# A helical minibinder against a Chitinibacteraceae HAD domain protein

The target was a HAD domain-containing protein from Chitinibacteraceae, possibly a single domain of a longer chain.

Target sequence: MDPKSSIFIYLDFDGVLHQDGEPAIDENGRLCKNPNLFCWLDDLQHVLNDFEDVRIIVSSDWRRLFEDETLIRLLGNVGSRFSGVVECTNSERYVEILQDASNRKIIYWLAIDDHESIEVAAPSDERLIFCRPDKGIGELAKQEELKQKIRALQKKIQSP

Starting binder, 64 residues: MSEEEKEEKKLEIRREAVEEIAEFIRKVLENSEGLDEEDYIELAYFINQRRKKMLRRFKEVEEL

This is the structural model for those sequences.
């Protein structure tokens, strides 16, 4: 796949694919399962089904804890779009994404994230899709925003 | 608040955050007879959520 002709999504997990929260230990000392982990993954899949040439780079802190194989498995039906992870640095999320896109020489990308640095920058950078942490990509307006922005990038690729 | 008091407050907040995470991890290890893949996924969620909370608290202190 030619990275100059592909559209890349820098994808966060927490606050995007599921709500932020607090895991707990039950009375028996076992970790309580959160039945809502990745509950909005199907919404992302639905949006992306119309777009074959969209790839995913994981920007989530989950990349600090799992190897690529596990991240691909967690991404389920969109895992075939996996193209790597953002290199871990001490920078804020927006800066990490900018540096990664520059290092990879990616021209056409979007970021879906709930981090404060994305929220602050989104009014000035149309590549950024800020999600509310309690609604994530499950919010219909964000799904529509993603579709519109992917289509806009496809137009740019067709008319360079 | 003096600069010395601000610095002492920052150290206290950092220590409390580390102790909170360590205590949670210790409880999981003491009460688990074995961790399966689902347990590791829930633990990753916990670690990332606690990291997020800790970083937000540090930012709030720096704005003092």
């Amino acid at each position: 796949m030619d990275p100059k002709s592909s559209i890349f999504i820098y994808l966060d997990f927490d606050g995007v694919l599921h709500q932020d929260g607090e895991p707990a230990i039950d009375e028996n000392g076992r970790l309580c399962k959160n039945p809502n982990l990745f509950c909005w993954l199907d919404d992302l899949q639905h949006v992306l089904n119309d777009f074959e040439d969209v790839r995913i780079i994981v920007s989530s802190d989950w990349r600090r804890l799992f190897e690529d194989e596990t991240l691909i498995r967690l991404l389920g039906n969109v895992g075939s779009r996996f193209s790597g992870v953002v290199e871990c640095t001490n920078s804020e999320r927006y800066v990490e994404i900018l540096q990664d896109a520059s290092n990879r020489k990616i021209i056409y990308w979007l970021a879906i994230d709930d981090h404060e640095s994305i929220e602050v920058a989104a009014p000035s950078d149309e590549r950024l899709i800020f999600c509310r942490p309690d609604k994530g990509i499950g919010e219909l307006a964000k799904q529509e925003e993603l579709k519109q922005k992917i289509r806009a990038l496809q137009k740019k690729i067709q008319s360079p | 608040m003096s600069e010395e008091e601000k610095e002492e407050k920052k150290l206290e907040i950092r220590r409390e955050a580390v102790e909170e995470i360590a205590e949670f991890i210790r409880k999981v290890l003491e009460n688990s007879e074995g961790l399966d893949e689902e347990d590791y996924i829930e633990l990753a969620y916990f670690i990332n959520q606690r990291r997020k909370k800790m970083l937000r608290r540090f930012k709030e202190v720096e704005e003092l």

The site combined target loops, including the stretch from H18 to N34, with helical residues such as D61, W62 and L74. It offered both nonpolar patches and acidic groups, and the binder met it mainly with its second helix.

All structures and binding effects here were computed, and none was tested experimentally. Each step made one or more swaps in the parent, the best design up to that point, and was compared with it.

## Step 1: L to H at position 43

The binder's L43, in the second helix, lay against target L31. Swapping it for histidine diminished predicted affinity relative to the parent. The variant could not be placed reliably on the target, so its contacts were unknown. A polar imidazole was probably a poor partner for the leucine.

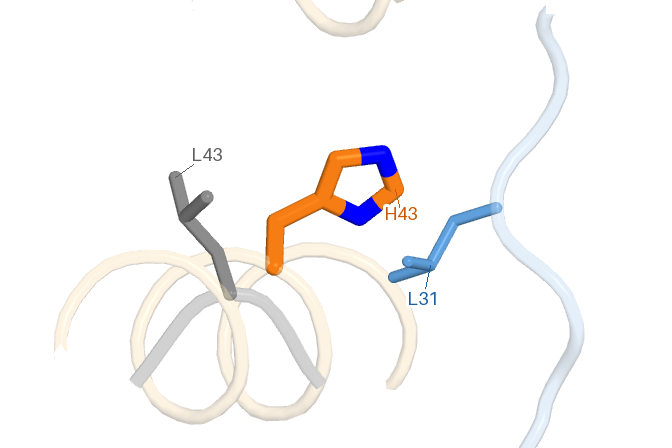
L to H at position 43 beside target L31, with the old side chain gray, the new one orange and target residues blue. Dashes in these pictures mark polar contacts in a single prediction; some don't hold up in repeat predictions, and the text doesn't count them.

## Step 2: V to A at position 28, L to I at position 43

The binder's V28, in the first helix, and L43 both touched target L31. Together, these swaps made for a better binder in the model. Both new residues kept that contact, while binder D39 also reached L31 and F24 gained target P23, although A44 lost target W62. Reshaping the patch while keeping it nonpolar may have improved the fit, but neither swap could be credited alone. The pair was carried forward.

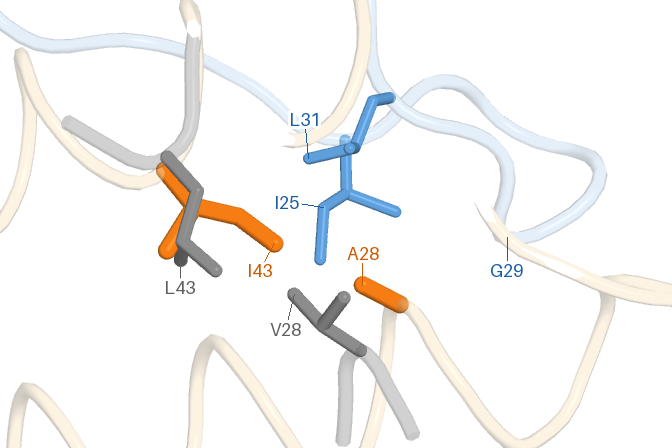
V to A at position 28 and L to I at position 43, with target I25, G29 and L31.

## Step 3: N to T at position 48

The binder's N48, midway along the second helix, rested against target D61. Carrying threonine there, the binder was expected to attach more firmly. T48 kept D61, touched target W62 and formed hydrogen bonds with target D14 and W62. Binder A44 also regained W62. A compact side chain with both a hydroxyl and a methyl group apparently suited this partly acidic, partly aromatic spot. T48 joined the parent.

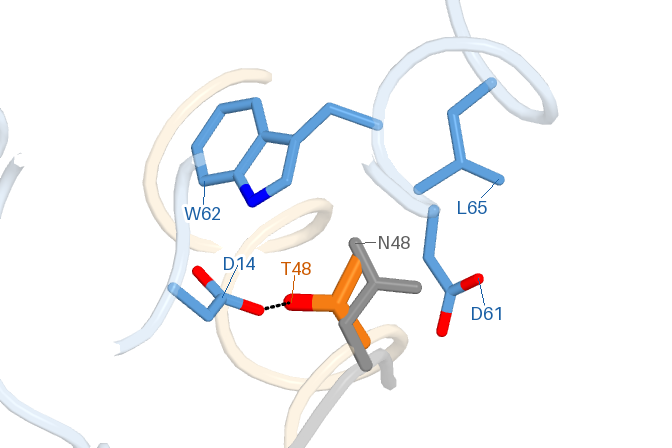
N to T at position 48, with target D14, D61, W62 and L65.

## Step 4: K to W at position 27

The binder's K27, in the first helix, touched target I25. With tryptophan, predicted affinity fell below the parent's. W27 kept I25, reached target L31 and hydrogen-bonded to the backbone of target G29, but binder F24 lost target A24, I25 and L31. The bulky indole seemed to gain its contacts at its neighbor's expense, and K27 stayed.

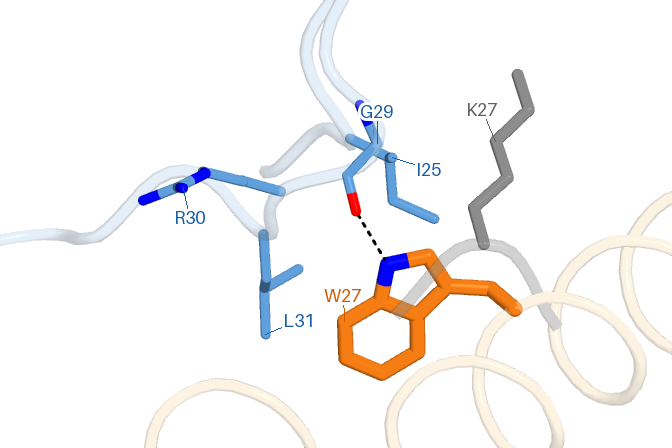
K to W at position 27, with target I25, G29, R30 and L31.

## Step 5: I to S at position 43, T to M at position 48

The binder's I43 touched target L31, while T48 lay against target D61 and W62 and hydrogen-bonded to D14 and W62. The swaps made for a much worse predicted binder, with no dependable bound arrangement. Serine offered little nonpolar surface, and methionine had no hydroxyl to preserve the hydrogen bonds. Either or both could have been responsible.

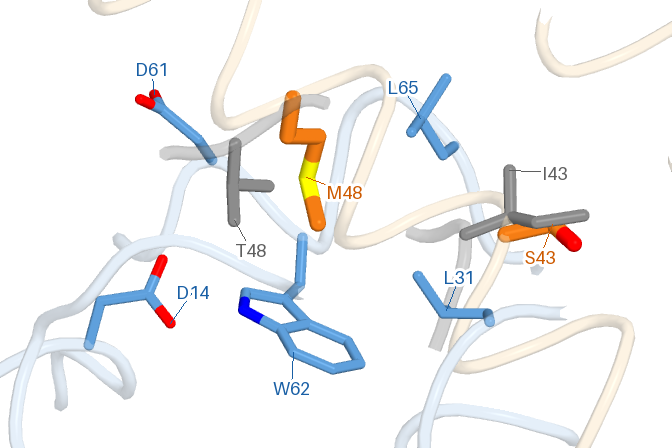
I to S at position 43 and T to M at position 48, with target D14, L31, D61 and W62.

## Step 6: Q to K at position 49, K to Q at position 52

In the second helix, binder Q49 hydrogen-bonded to target D14, D20 and the G21 backbone, and K52 formed salt bridges with target D20 and D114. With the residues exchanged, the binder was predicted to attach far less firmly, and its position on the target became uncertain. Net charge was unchanged, which suggested that these acidic loops were sensitive to where the amide and the positive charge sat.

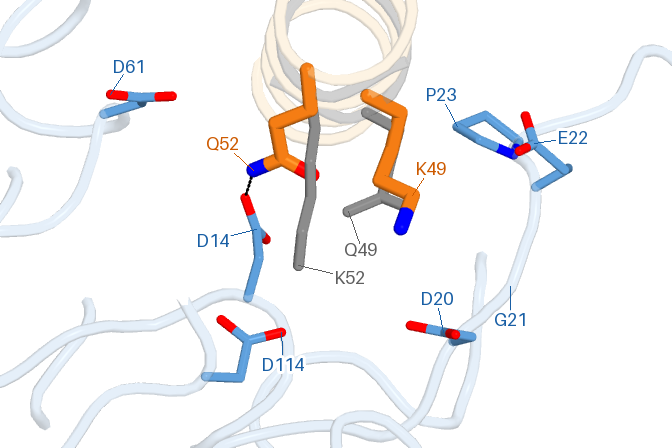
Q to K at position 49 and K to Q at position 52, with target D14, D20, G21 and D114.

## Step 7: E to R at position 37, E to Q at position 42

Early in the second helix, binder E37 formed a salt bridge with target R73, while E42 touched target K33 and hydrogen-bonded to N34. Computed affinity declined from the parent's. Q42 kept the bond to the N34 backbone but lost the one to its side chain, and R37 put a positive charge beside R73. Repulsion was a plausible cause, though the swaps were not separated.

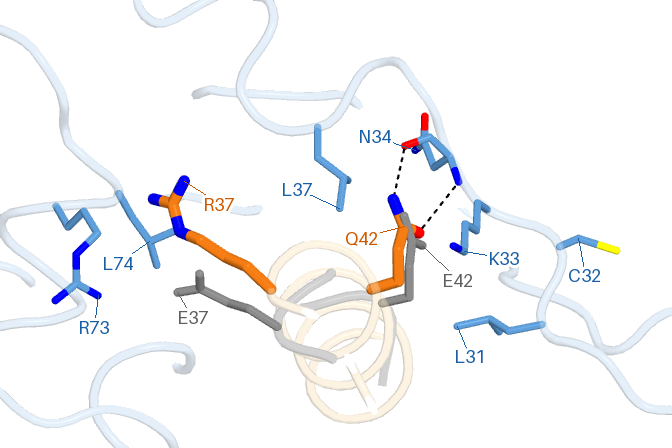
E to R at position 37 and E to Q at position 42, with target K33, N34 and R73.

## Step 8: N to L at position 31, Q to S at position 49

The binder's N31, late in the first helix, hydrogen-bonded to the backbone of target G29, and Q49 bonded to target D14, D20 and G21. The pair of swaps gave a far poorer binder in the model, without a trustworthy placement. Leucine's side chain could not hydrogen-bond, and serine was probably too short to span the glutamine's partners. Their separate costs remained unknown.

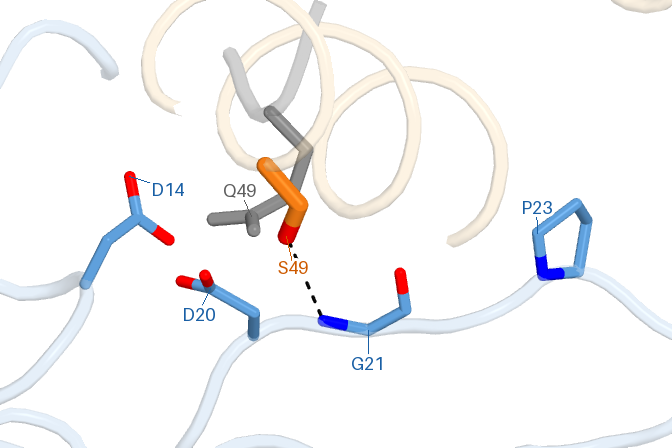
Q to S at position 49, with target D14, D20, G21 and P23.

## Step 9: E to W at position 37, R to V at position 50

The binder's E37 and R50 formed salt bridges with target R73 and E22, respectively. Carrying both swaps, the binder was expected to hold much less firmly. W37 lay against target T70, R73 and L74, and V50 against target P23, while binder F24 lost target A24, I25 and L31. The first helix also made new contacts with target R64 and L65, suggesting a shift that poorly compensated for the lost charge pairs.

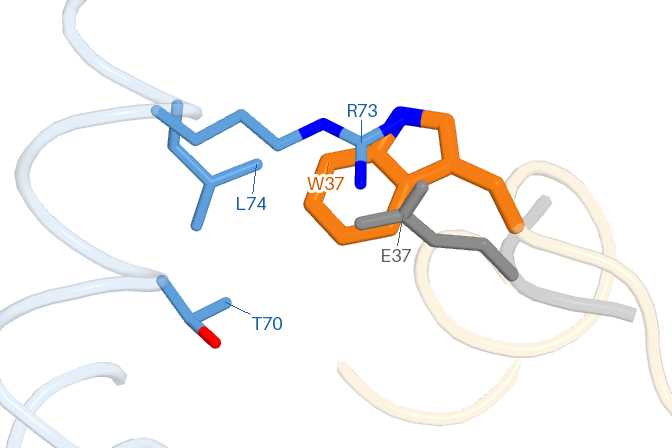
E to W at position 37, with target T70, R73 and L74.

## Step 10: R to Y at position 14, S to N at position 32

Neither binder R14, in the first helix, nor S32, in the connecting loop, had lasting contact with the target. Predicted affinity improved over the parent. Y14 made no steady contact either, but N32 reached target R30. Binder F24 traded target A24 for P23, and E42 gave up target K33 while gaining P23 and a hydrogen bond to the A24 backbone. Better seating along this target loop may have helped, though an indirect effect of Y14 remained possible. Both swaps were kept.

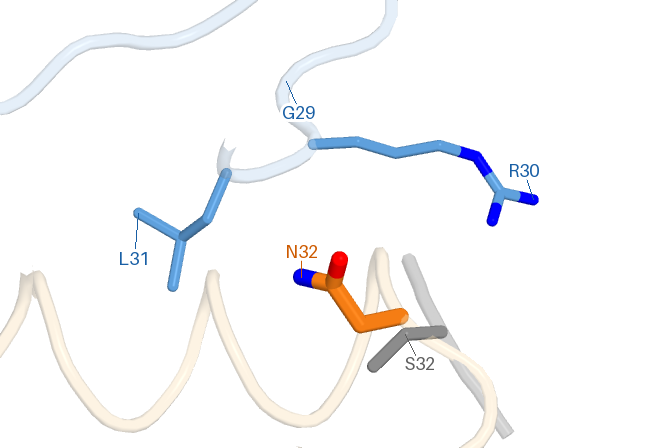
S to N at position 32, with target G29, R30 and L31.

## Step 11: Y to T at position 45

The binder's Y45, in the second helix, nestled among target H18, G21, E22, P23, L37 and W62, hydrogen-bonding to the backbone of Q19 and G21. Threonine made for a much worse predicted binder. It only grazed G21, L37 and W62, and binder T48 lost its bond to W62. The short side chain probably left this pocket largely empty.

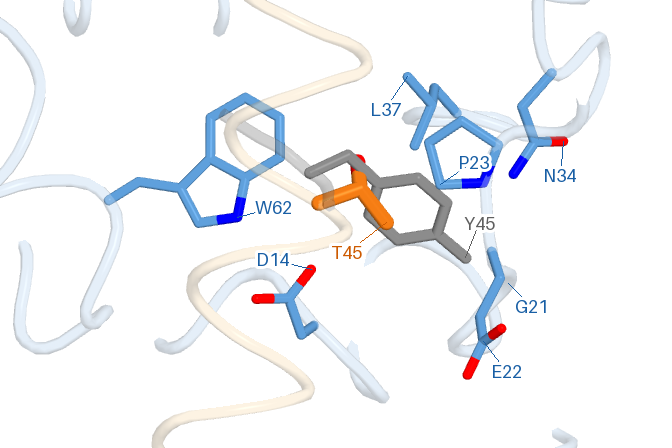
Y to T at position 45, with target G21, P23, L37 and W62.

## Step 12: E to Y at position 42, Q to N at position 49

The binder's E42 hydrogen-bonded to the backbone of target A24 and N34, and Q49 to target D14, D20 and G21. With both swapped, the modelled binder attached far less firmly. Y42 kept the A24 bond but traded N34 for target C32. N49 still bonded to G21 but lost both aspartates. The shorter amide may have lacked reach, though the bulky ring could also have disturbed the fit.

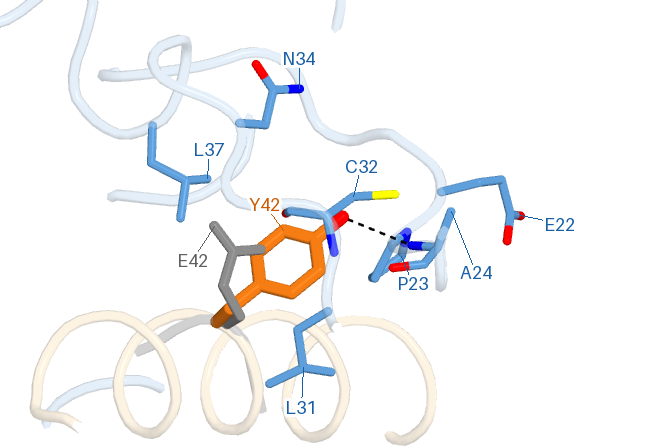
E to Y at position 42, with target P23, A24, L31, C32 and N34.

## Step 13: E to D at position 42, F to E at position 46

Binder E42 and F46, a helical turn apart, both touched target P23, with E42 also bonding to the A24 and N34 backbone. Predicted affinity dropped far below the parent's. D42 kept the charge but lost those bonds, merely brushing target C32, K33, N34 and L37. E46 still touched P23. Lost reach at position 42, or a new acid near target E22, might explain the drop.

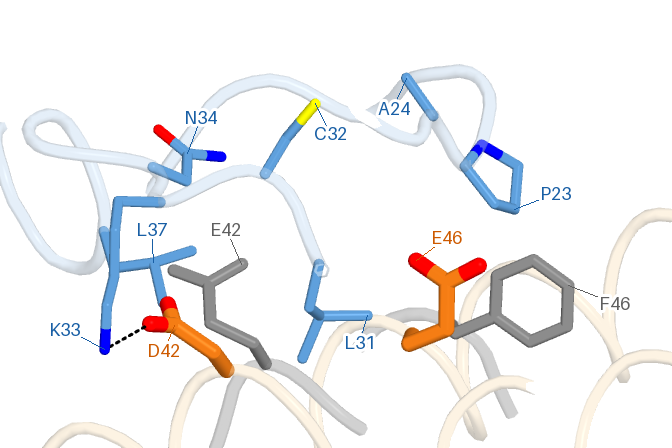
E to D at position 42 and F to E at position 46, with target P23, A24 and N34.

## Step 14: I to A at position 41, F to L at position 46

The binder's I41, in the second helix, lay against target W62 and L74, and F46 against target P23. These swaps made for a far weaker binder in the model. L46 retained P23, but A41 reached only W62, and binder E42 lost target P23 and A24. Reduced nonpolar bulk may have loosened the helix's seating.

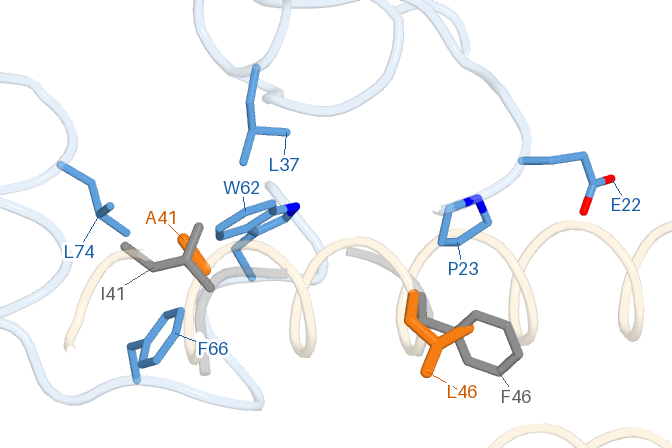
I to A at position 41 and F to L at position 46, with target P23, W62 and L74.

## Step 15: F to L at position 46

Here the binder's F46, which touched target P23, was swapped alone. Carrying leucine, the binder was predicted to attach about as firmly as the parent, which stayed in place. L46 preserved the contact, so an aromatic ring seemed unnecessary. This pointed to alanine at position 41, alone or in combination, as the cause of the previous step's loss.

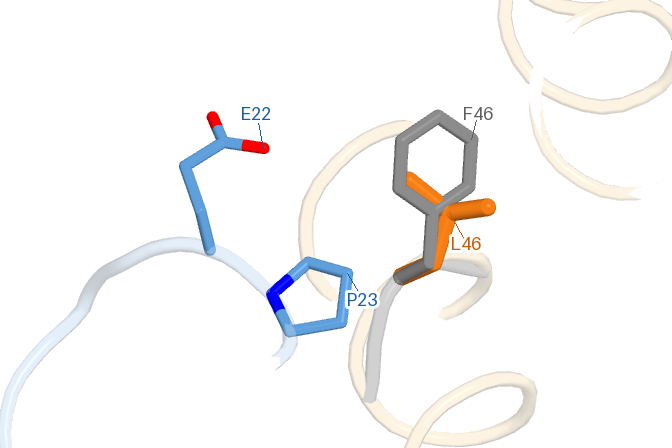
F to L at position 46, with target E22 and P23.

## Step 16: Y to H at position 45

The binder's Y45 filled the pocket between target P23 and W62 and bonded to the Q19 and G21 backbone. With histidine, predicted affinity diminished. H45 still touched target H18, G21, L37 and W62, but lost E22, P23 and the hydrogen bonds. The penalty was milder than with threonine, suggesting that a ring supplied part of the fit, while tyrosine's length and hydroxyl supplied more.

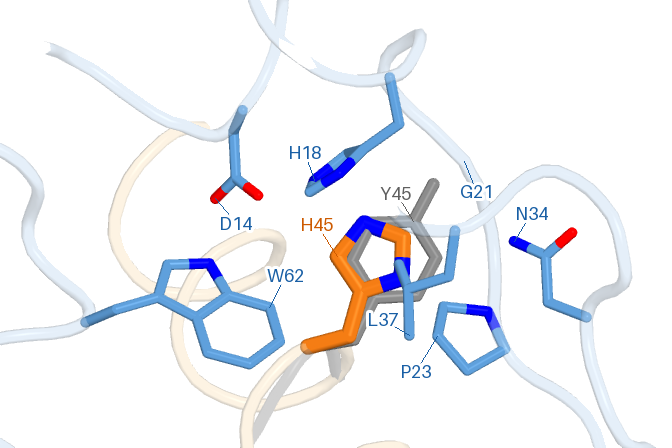
Y to H at position 45, with target H18, G21, P23, L37 and W62.

## The final design and what the target favors

The best design emerged from step 10 and carried Y14, A28, N32, I43 and T48. It was predicted to bind far better than the starting binder, with a confidently modelled interface.

Final sequence: MSEEEKEEKKLEIYREAVEEIAEFIRKALENNEGLDEEDYIEIAYFITQRRKKMLRRFKEVEEL

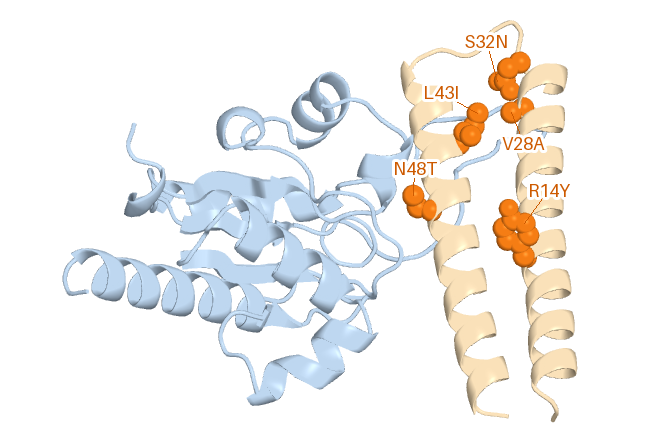
The final complex, with the target pale blue, the binder pale orange and side chains differing from the start as orange spheres.

The predictions favored an interface centered on the binder's second helix. Single swaps gave the clearest evidence, supporting tyrosine at position 45 to fill the pocket and bond to the target backbone, and threonine at 48 beside target D14 and W62. Position 46 accepted either phenylalanine or leucine. Nonpolar side chains suited position 43 against target L31, supported by binder F24 and A28, and position 41 appeared to need enough bulk to reach target L74.

Evidence for the surrounding polar contacts came from paired swaps and was less certain. It favored the reach of binder E42 and Q49, amides at 31 and 32, an acid at 37 facing target R73, and basic residues at 50 and 52 facing the acidic loops. The models disfavored shrinking position 45, putting polar groups at 43, shortening the hydrogen-bonding side chains at 42 and 49, removing salt bridges, and adding bulk that displaced binder F24.